Q: An exposed phenylalanine sits on a strand of this target, a bacterial pyrimidine/purine nucleoside phosphorylase. How does a nanobody meet it?

The target sequence: MSDKFDNVSVGKKANVFFDGKCVSHSVFFPDGSRKTVGVILPGSQLTFNVGAPELMEITSGTCDVKIAGEAAFKTYTAGTSFKVAENGSFDIHAKDEVNYVCSFG

The starting nanobody: QVQLQESGGGLVQAGGSLRLSCAASGRTSKLYTMGWFRKAPGKEREFVAAITLDYDDTYYADSVKGRFAFSRDNAKNTVYLQMNSLKPEDTAVYYCVAVKYFIHAVDIEKDYDYWGQGTQVTVSS

The predicted pose of the binder on its target:
Amino acid sequence: MSDKFDNVSVGKKANVFFDGKCVSHSVFFPDGSRKTVGVILPGSQLTFNVGAPELMEITSGTCDVKIAGEAAFKTYTAGTSFKVAENGSFDIHAKDEVNYVCSFG
Amino acid sequence: QVQLQESGGGLVQAGGSLRLSCAASGRTSKLYTMGWFRKAPGKEREFVAAITLDYDDTYYADSVKGRFAFSRDNAKNTVYLQMNSLKPEDTAVYYCVAVKYFIHAVDIEKDYDYWGQGTQVTVSS
């Protein structure tokens, strides 16, 4: 995966969640789709409940993730990804600053 | 399964204040984010403000920042938008919105599943 998105619009105002522990920007593609590009701060332990299905691609750092319905946490690092089903959830434990790209649908 | 009821709209002179309320009823146990959009004549609907119900993180459109403020009453599943220093350009129908799951950006109107019927705010010069 490239380190950059080309030919996109970026929302200038950050999305700030979980008392500042997760920060992202929306990125809008010419085909009308969007993704978010973000960071989860070191030591964060967050729970995400999702609506539409999501793909979480880890671009930097190390985290342990437990997807609802799975037996245990699994470690993800740069270049790895996980999917979350419609109306699913996951717990994510960031060991350091974790950078990610979230895609929807 | 969630109903949103706005109140507190009306007519006010420029420089005045109004407080909007939005009460949520029905299956409200997993509401995650509540907010406001507004529709002025001849304009597209635009984001005004939002609050996350886990950490009370608040978000404001630049055009209202510093003039509008959120608060809420968890016991009543009600959010309030205090609107101060109102300007004629704030004239619009204000819609309360809500969603039951994490949304990655609070200002994307299509991510909100529940919409109130709207309340009119008119600011005269």
């Amino acid at each position: 995966m490239s380190d950059k998105f080309d030919n996109v619009s970026v929302g200038k105002k950050a999305n700030v969640f979980f008392d500042g522990k997760c920060v992202s920007h929306s990125v809008f593609f010419p085909d009308g789709s969007r993704k978010t590009v973000g960071v989860i701060l070191p030591g964060s332990q967050l729970t995400f409940n999702v609506g539409a299905p999501e793909l979480m691609e880890i671009t930097s750092g190390t985290c342990d993730v437990k997807i609802a319905g799975e037996a245990a946490f699994k470690t993800y690092t740069a270049g790895t990804s996980f999917k979350v089903a419609e109306n699913g959830s996951f717990d994510i434990h960031a060991k350091d600053e974790v950078n990610y790209v979230c895609s929807f649908g | 399964q969630v109903q949103l009821q706005e109140s507190g709209g009306g007519l006010v002179q420029a420089g005045g204040s109004l407080r909007l309320s939005c009460a949520a009823s029905g299956r409200t146990s997993k509401l995650y984010t509540m907010g406001w959009f507004r529709k002025a004549p001849g304009k597209e609907r635009e984001f005004v403000a939002a609050i996350t119900l886990d950490y009370d993180d608040t978000y404001y459109a630049d055009s209202v920042k510093g003039r509008f403020a959120f608060s809420r009453d968890n016991a009543k599943n009600t959010v309030y938008l205090q609107m101060n220093s109102l300007k004629p350009e704030d004239t619009a129908v204000y819609y309360c919105v809500a969603v039951k799951y994490f949304i990655h950006a609070v200002d994307i109107e299509k991510d909100y599943d529940y919409w109130g019927q709207g309340t009119q705010v008119t600011v005269s010069s």

A: That residue is Phe17, numbering each chain sequentially. The binder's CDR3 loop lays Phe102 and Val106 against it, while CDR2 meets the target's neighboring Phe18 and Asp19. All structures and outcomes here are computed, and none is measured.

Q: Each trial mutates the baseline, the best binder so far. What comes of arginine in place of Tyr59, glutamate in place of His104 and tyrosine in place of Ile108?

A: The trio is predicted to stabilize the complex and becomes the baseline. In CDR2, Arg59 keeps a hydrogen bond to the target's Val16 backbone but loses tyrosine's packing. In CDR3, Glu104 trades histidine's hydrogen bonds to the target's Asn15 and Glu54 for bonds to its Ser24, Thr36 and Tyr100. The larger Tyr108 keeps the target's Phe28 and also reaches its Arg34. Binder Asp57 and Val106 lose contacts, and no single mutation can take the credit.

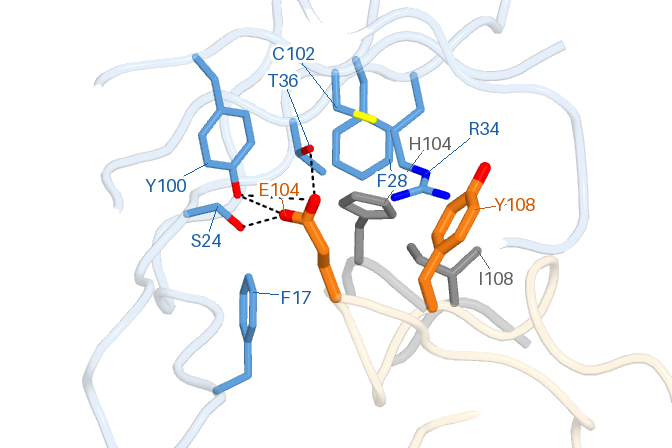
Glutamate in place of His104 and tyrosine in place of Ile108, with old side chains gray, new ones orange and target residues, including Phe17, Phe28, Arg34 and Thr36, blue. In every panel, a dashed line is a polar contact in that particular model; some don't hold up in repeat predictions, and the text doesn't count them.

Q: What about leucine in place of Tyr101 and alanine in place of Phe102?

A: A large destabilization is predicted, with no reliable placement of the binder. In the baseline, Tyr101 rests against the target's Val50 and Gly51, while Phe102 nestles among its Phe17, Phe18 and Phe48 and bonds backbone to backbone with its Asn49. Removing both CDR3 rings probably leaves this hydrophobic surface poorly covered.

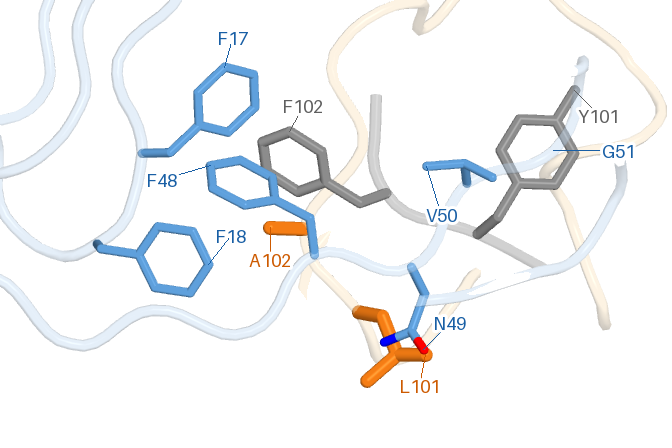
Leucine in place of Tyr101 and alanine in place of Phe102, near target Phe17, Phe18, Phe48 and Val50.

Q: And aspartate in place of Thr28, with glycine in place of Asp56?

A: These are predicted to stabilize the complex, and both carry forward. Neither position, in CDR1 and CDR2 respectively, holds a steady target contact before or after. Binder Arg59 shifts its hydrogen bond from the target's Val16 backbone to that of Ala14, nearing the like-charged Lys13. Glycine may let CDR2 settle differently, but the contacts give no clear reason.

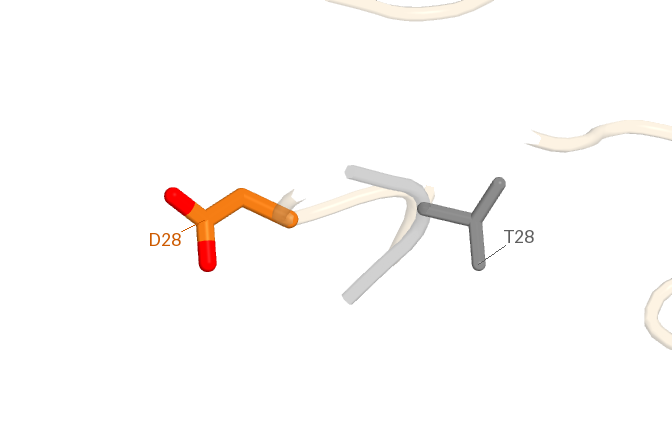
Aspartate in place of Thr28, with the old binder laid onto the new pose and no target residue close enough to draw.

Q: How does the binder fare with leucine in place of Tyr32, tyrosine in place of Asp57 and asparagine in place of Ala105?

A: The set is predicted to destabilize the complex severely, leaving its arrangement uncertain. Baseline Tyr32, in CDR1, hydrogen-bonds to the target's Asn49, which leucine's side chain cannot do. Asp57 touches target Phe17 and bonds to the backbone of Phe18 and Asp19, where a bulky ring may not fit. Ala105 only grazes the target's Asn15 and Ser26. Any of these changes could be responsible.

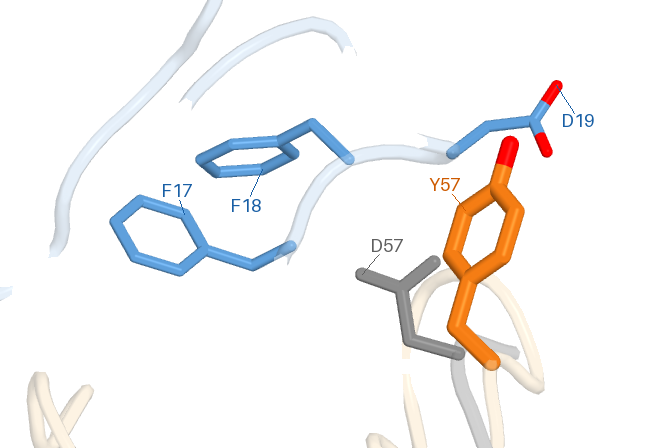
Tyrosine in place of Asp57, laid onto the earlier design's pose beside target Phe17, Phe18 and Asp19.

Q: What does arginine in place of Asp107 do alone?

A: It is predicted to destabilize the complex greatly, and no dependable pose emerges. This CDR3 aspartate merely brushes the target's Asn15, so lost contacts explain little. Reversing the charge may be unfavorable near the target's Lys13, or may disturb the loop's shape.

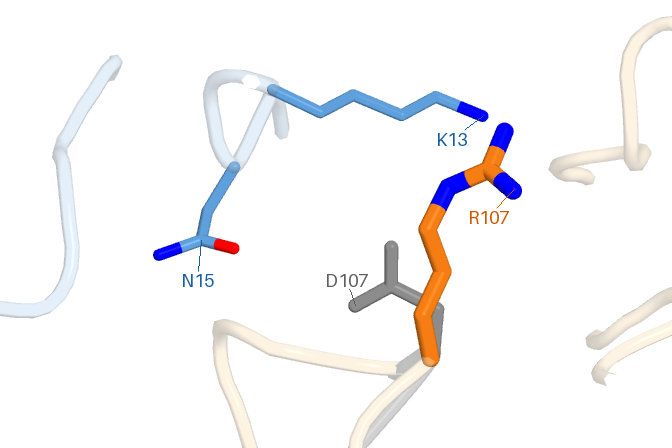
Arginine in place of Asp107, laid onto the earlier design's pose near target Lys13 and Asn15.

Q: Suppose leucine goes in place of both Phe102 and Glu104?

A: The prediction is a far less stable complex, without a trustworthy pose. Leucine stays hydrophobic but lacks the flat ring that Phe102 sets among the target's phenylalanines. Nor can it make Glu104's hydrogen bonds to target Ser24, Thr36 and Tyr100. Either loss could matter.

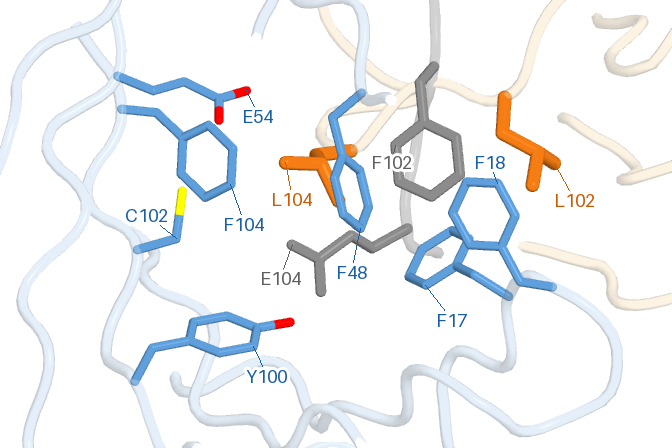
Leucine in place of Phe102 and Glu104, near target Phe17, Phe48, Glu54 and Tyr100.

Q: What about histidine in place of Glu104?

A: Restoring the starting residue is predicted to stabilize the complex, and it joins the baseline. Glutamate's hydrogen bonds give way to a backbone bond with the target's Asn15 and a bond with its Glu54, while the ring fits against target Thr36, Glu54, Cys102 and Phe104. Binder Thr52 and Val106 also gain contact with target Phe17. Histidine probably suits this partly polar pocket because it both fills space and donates a hydrogen bond, whereas glutamate brings negative charge near Glu54. The first trial's gain therefore likely comes from its other mutations.

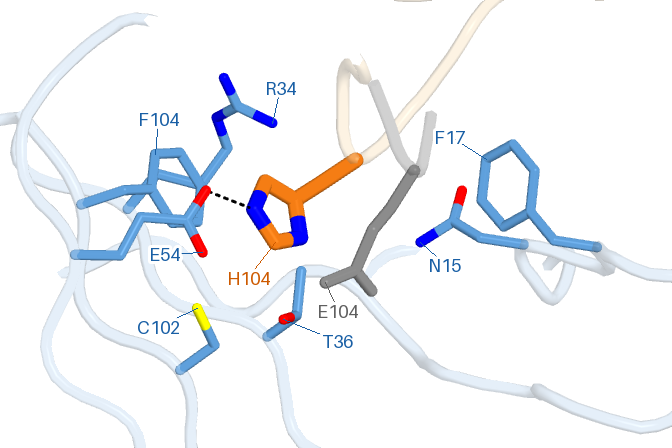
Histidine in place of Glu104, among target Asn15, Thr36, Glu54, Cys102 and Phe104.

Q: And asparagine in place of Asp54, with phenylalanine in place of Arg59?

A: The pair is predicted to destabilize the complex. Binder position 54, in CDR2, has no lasting target contact either way. Phe59 lies against the target's Val16 and Phe17 but gives up arginine's hydrogen bond to the Ala14 backbone. Binder Tyr60 gains a backbone bond to target Lys13, apparently without making up the difference.

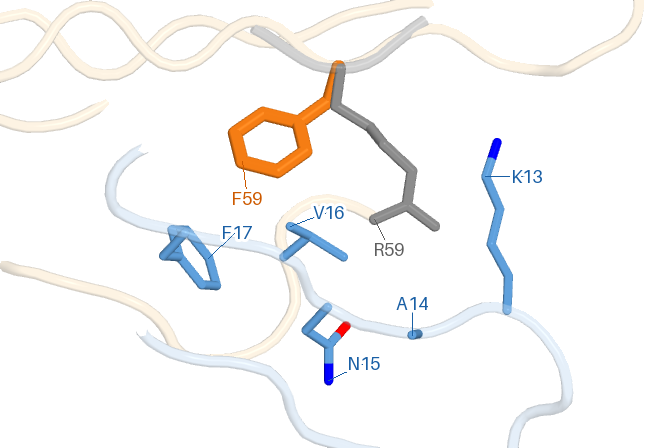
Phenylalanine in place of Arg59, beside target Ala14, Val16 and Phe17.

Q: What happens with only phenylalanine in place of Arg59?

A: On its own, it too is predicted to destabilize the complex, with the same exchange of contacts. Arginine's bond to the target backbone seems worth more than the ring's packing, even with the target's positive Lys13 nearby.

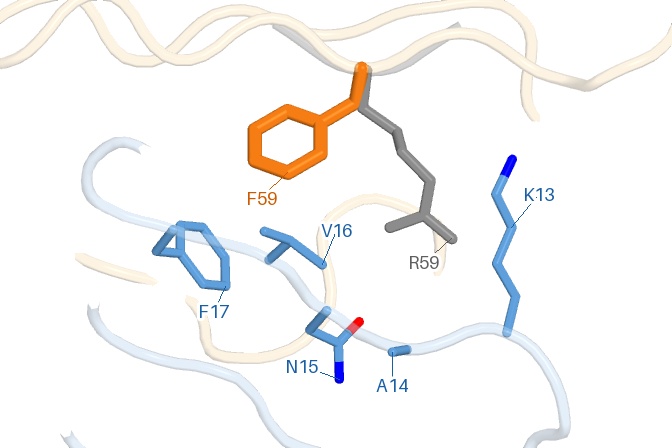
Phenylalanine in place of Arg59, near target Lys13, Ala14 and Val16.

Q: How about asparagine in place of both Asp54 and Asp107, plus phenylalanine in place of Arg59?

A: Destabilization is the predicted result. Neither aspartate steadily touches the target in this baseline, and neither asparagine does. Phe59 again swaps the bond to target Ala14 for nonpolar contact, which could be enough to explain the loss.

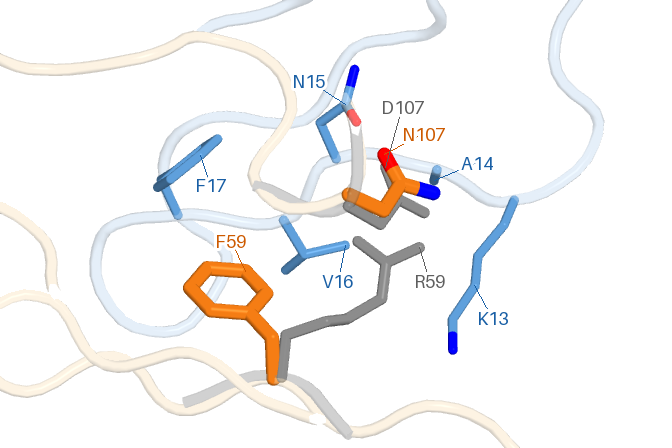
Phenylalanine in place of Arg59 and asparagine in place of Asp107, with target Lys13 through Phe17.

Q: What follows from aspartate in place of Ala105?

A: This mutation is predicted to destabilize the complex. Alanine, in CDR3, skims the target's Asn15, Ser26 and Arg34. Aspartate presses against Asn15 and hydrogen-bonds to Ser26, so contacts alone do not explain the result. Stripping water from a charged group may cost more than the bond repays.

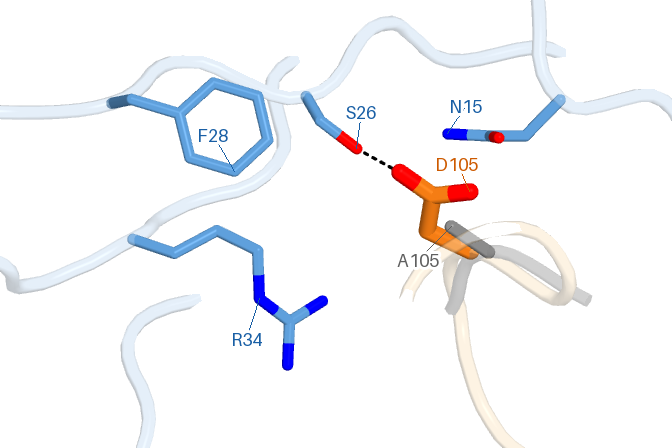
Aspartate in place of Ala105, near target Asn15, Ser26 and Arg34.

Q: And serine in place of Lys30, phenylalanine in place of Arg59 and asparagine in place of Asp107?

A: Together they are predicted to destabilize the complex sharply. Position 30, in CDR1, makes no steady target contact with either residue. Phe59 again lacks the bond to target Ala14, and Asn107 just grazes target Asn15. The contacts do not account for so large a drop.

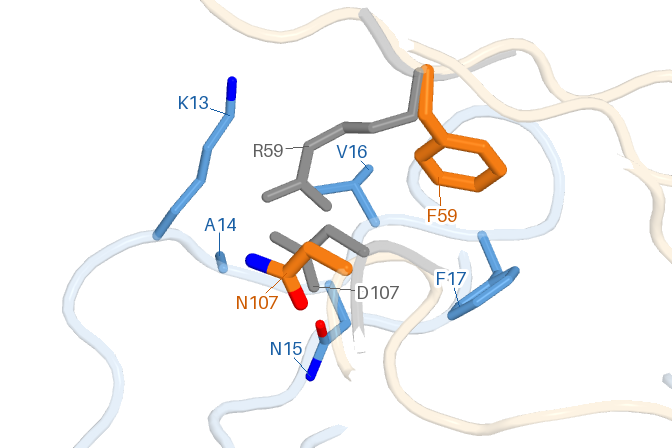
Phenylalanine in place of Arg59 and asparagine in place of Asp107, near target Ala14, Asn15 and Phe17.

Q: What does asparagine in place of Asp107 do by itself?

A: It is predicted to destabilize the complex greatly, although it adds a faint touch on target Asn15 and binder Tyr32 gains contact with target Asn49. Since arginine also fares poorly here, the negative charge may support CDR3's shape or complement the target's nearby positive charge. The loss is smaller alongside Asn54 and Phe59, so these effects do not simply add.

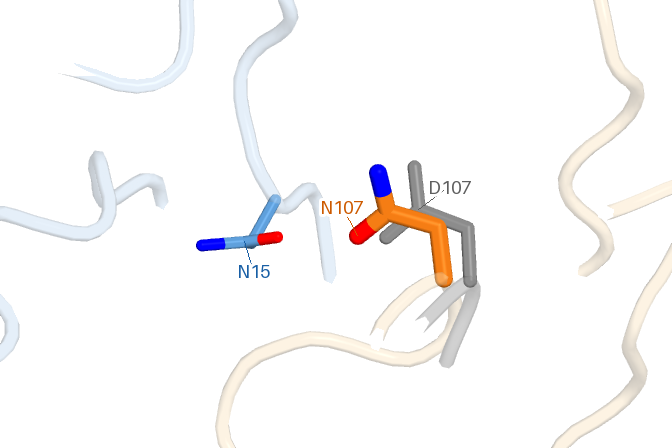
Asparagine in place of Asp107, beside target Asn15.

Q: What about threonine in place of Met34, asparagine in place of Asp54 and phenylalanine in place of Arg59?

A: The complex is predicted to be destabilized. Binder positions 34, in CDR1, and 54 have no steady target contact before or after. Phe59 again trades the bond to target Ala14 for contact with Val16 and Phe17, and the result resembles that of Phe59 alone.

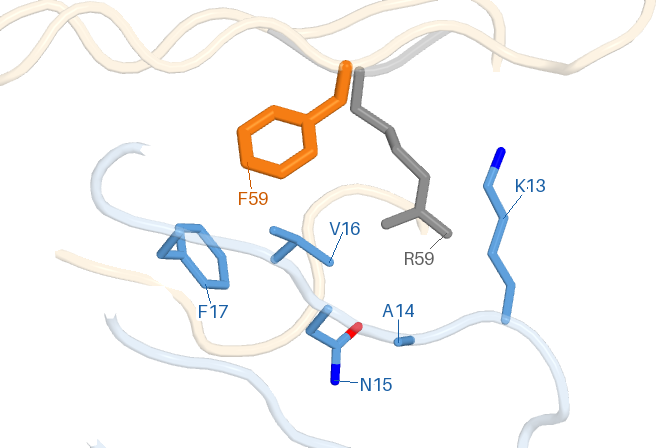
Phenylalanine in place of Arg59, with target Ala14, Val16 and Phe17.

Q: And asparagine in place of Asp107, with glutamate in place of Lys110?

A: Predicted stability falls steeply, and the binder cannot be placed with confidence. Neither original CDR3 residue steadily contacts the target. Asn107 alone already costs heavily, so the effect of reversing the charge at position 110 remains unclear.

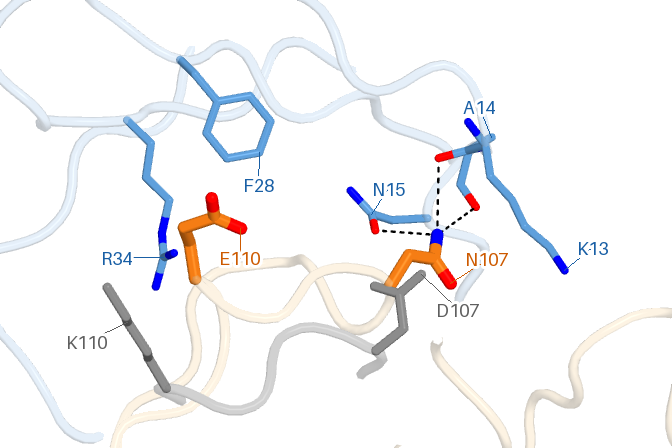
Asparagine in place of Asp107 and glutamate in place of Lys110, with target Lys13, Asn15, Phe28 and Arg34.

Q: How do glycine in place of Arg59 and threonine in place of Phe102 fare?

A: They are predicted to destabilize the complex strongly. Gly59 loses the bond to target Ala14. Thr102 keeps phenylalanine's partners, also touches target Phe18 and adds a hydrogen bond to the Asn49 backbone, yet it probably fills this aromatic patch less well. Binder Thr52 and Val106 also let go of target Phe17, and binder Asp57 nears the target's like-charged Asp19. The blame cannot be divided between the mutations.

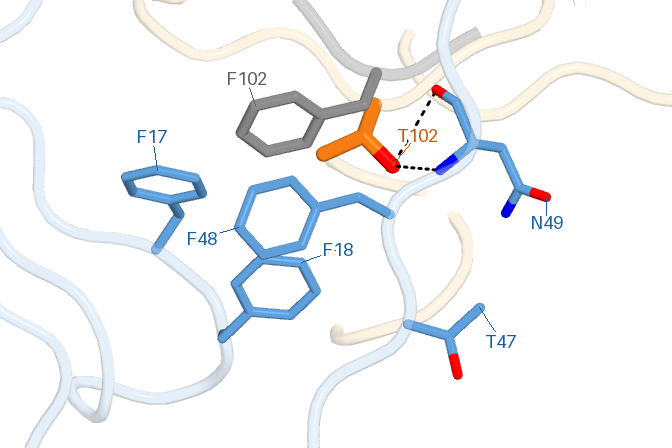
Threonine in place of Phe102, near target Phe17, Phe18, Phe48 and Asn49.

Q: What of tyrosine in place of Arg59, aspartate in place of Ala105 and alanine in place of Asp113?

A: A major destabilization is predicted, with no credible pose. The binder gives up the arginine that bonds to target Ala14 and takes on Asp105, already unfavorable alone. Asp113 has no steady target contact, so any effect of removing it may act through CDR3's shape.

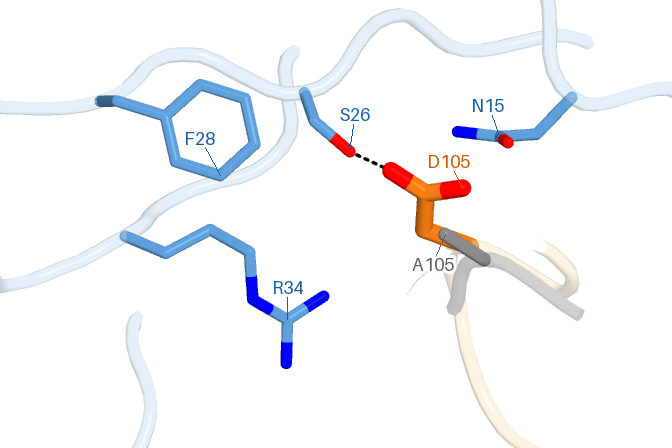
Aspartate in place of Ala105, with target Asn15, Ser26, Phe28 and Arg34.

Q: And serine in place of Thr52, aspartate in place of Tyr101 and valine in place of Ala105?

A: This set is predicted to destabilize the complex severely, leaving the pose unresolved. Serine lacks the methyl group of Thr52, which touches target Phe17. Aspartate puts a charge where Tyr101 covers the target's Val50 and Gly51, and valine may crowd its Asn15 and Ser26. Each is a plausible cause.

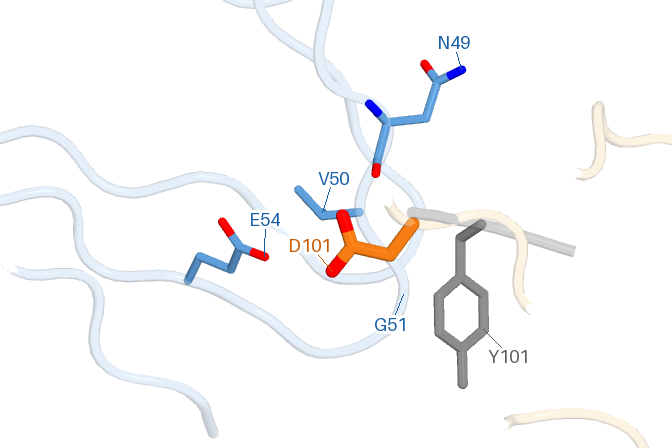
Aspartate in place of Tyr101, near target Asn49, Val50, Gly51 and Glu54.

Q: Which design comes out best overall?

A: The baseline formed by restoring His104, which differs from the start by Asp28, Gly56, Arg59 and Tyr108. Its complex is predicted to be far more stable than the starting one, with moderate confidence in the interface.

Its sequence: QVQLQESGGGLVQAGGSLRLSCAASGRDSKLYTMGWFRKAPGKEREFVAAITLDYGDTRYADSVKGRFAFSRDNAKNTVYLQMNSLKPEDTAVYYCVAVKYFIHAVDYEKDYDYWGQGTQVTVSS

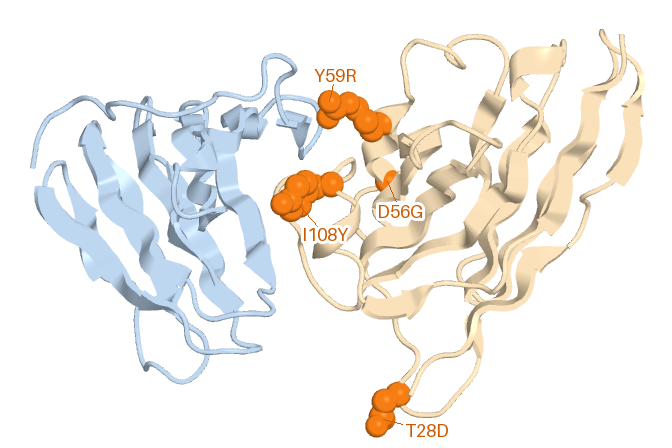
The whole final complex, with the target pale blue, the binder pale orange and side chains that differ from the start as orange spheres.

Q: What does this target want from a binder?

A: The predictions favor hydrophobic cover around the target's Phe17, supplied by binder Thr52, Val106 and Phe102, with Tyr101 over the target's Val50 and Gly51. Both rings seem worth keeping, though neither is changed alone. Single mutations favor histidine over glutamate at binder position 104, beside target Glu54, and arginine over phenylalanine at 59, bonding to the target backbone. They also favor a small alanine over aspartate at 105, and aspartate at 107 despite its scant contact.

Around the edge, binder Asp57 bonds to the target's backbone, Tyr108 covers its Phe28 and Arg34, and Asp62 and Asp111 form salt bridges with its Lys13 and Arg34. The changes to avoid, by these predictions, are shrinking the CDR3 aromatics, putting an acidic side chain at binder position 104 or 105, trading Arg59's hydrogen bond for packing, and neutralizing or reversing the charge of Asp107.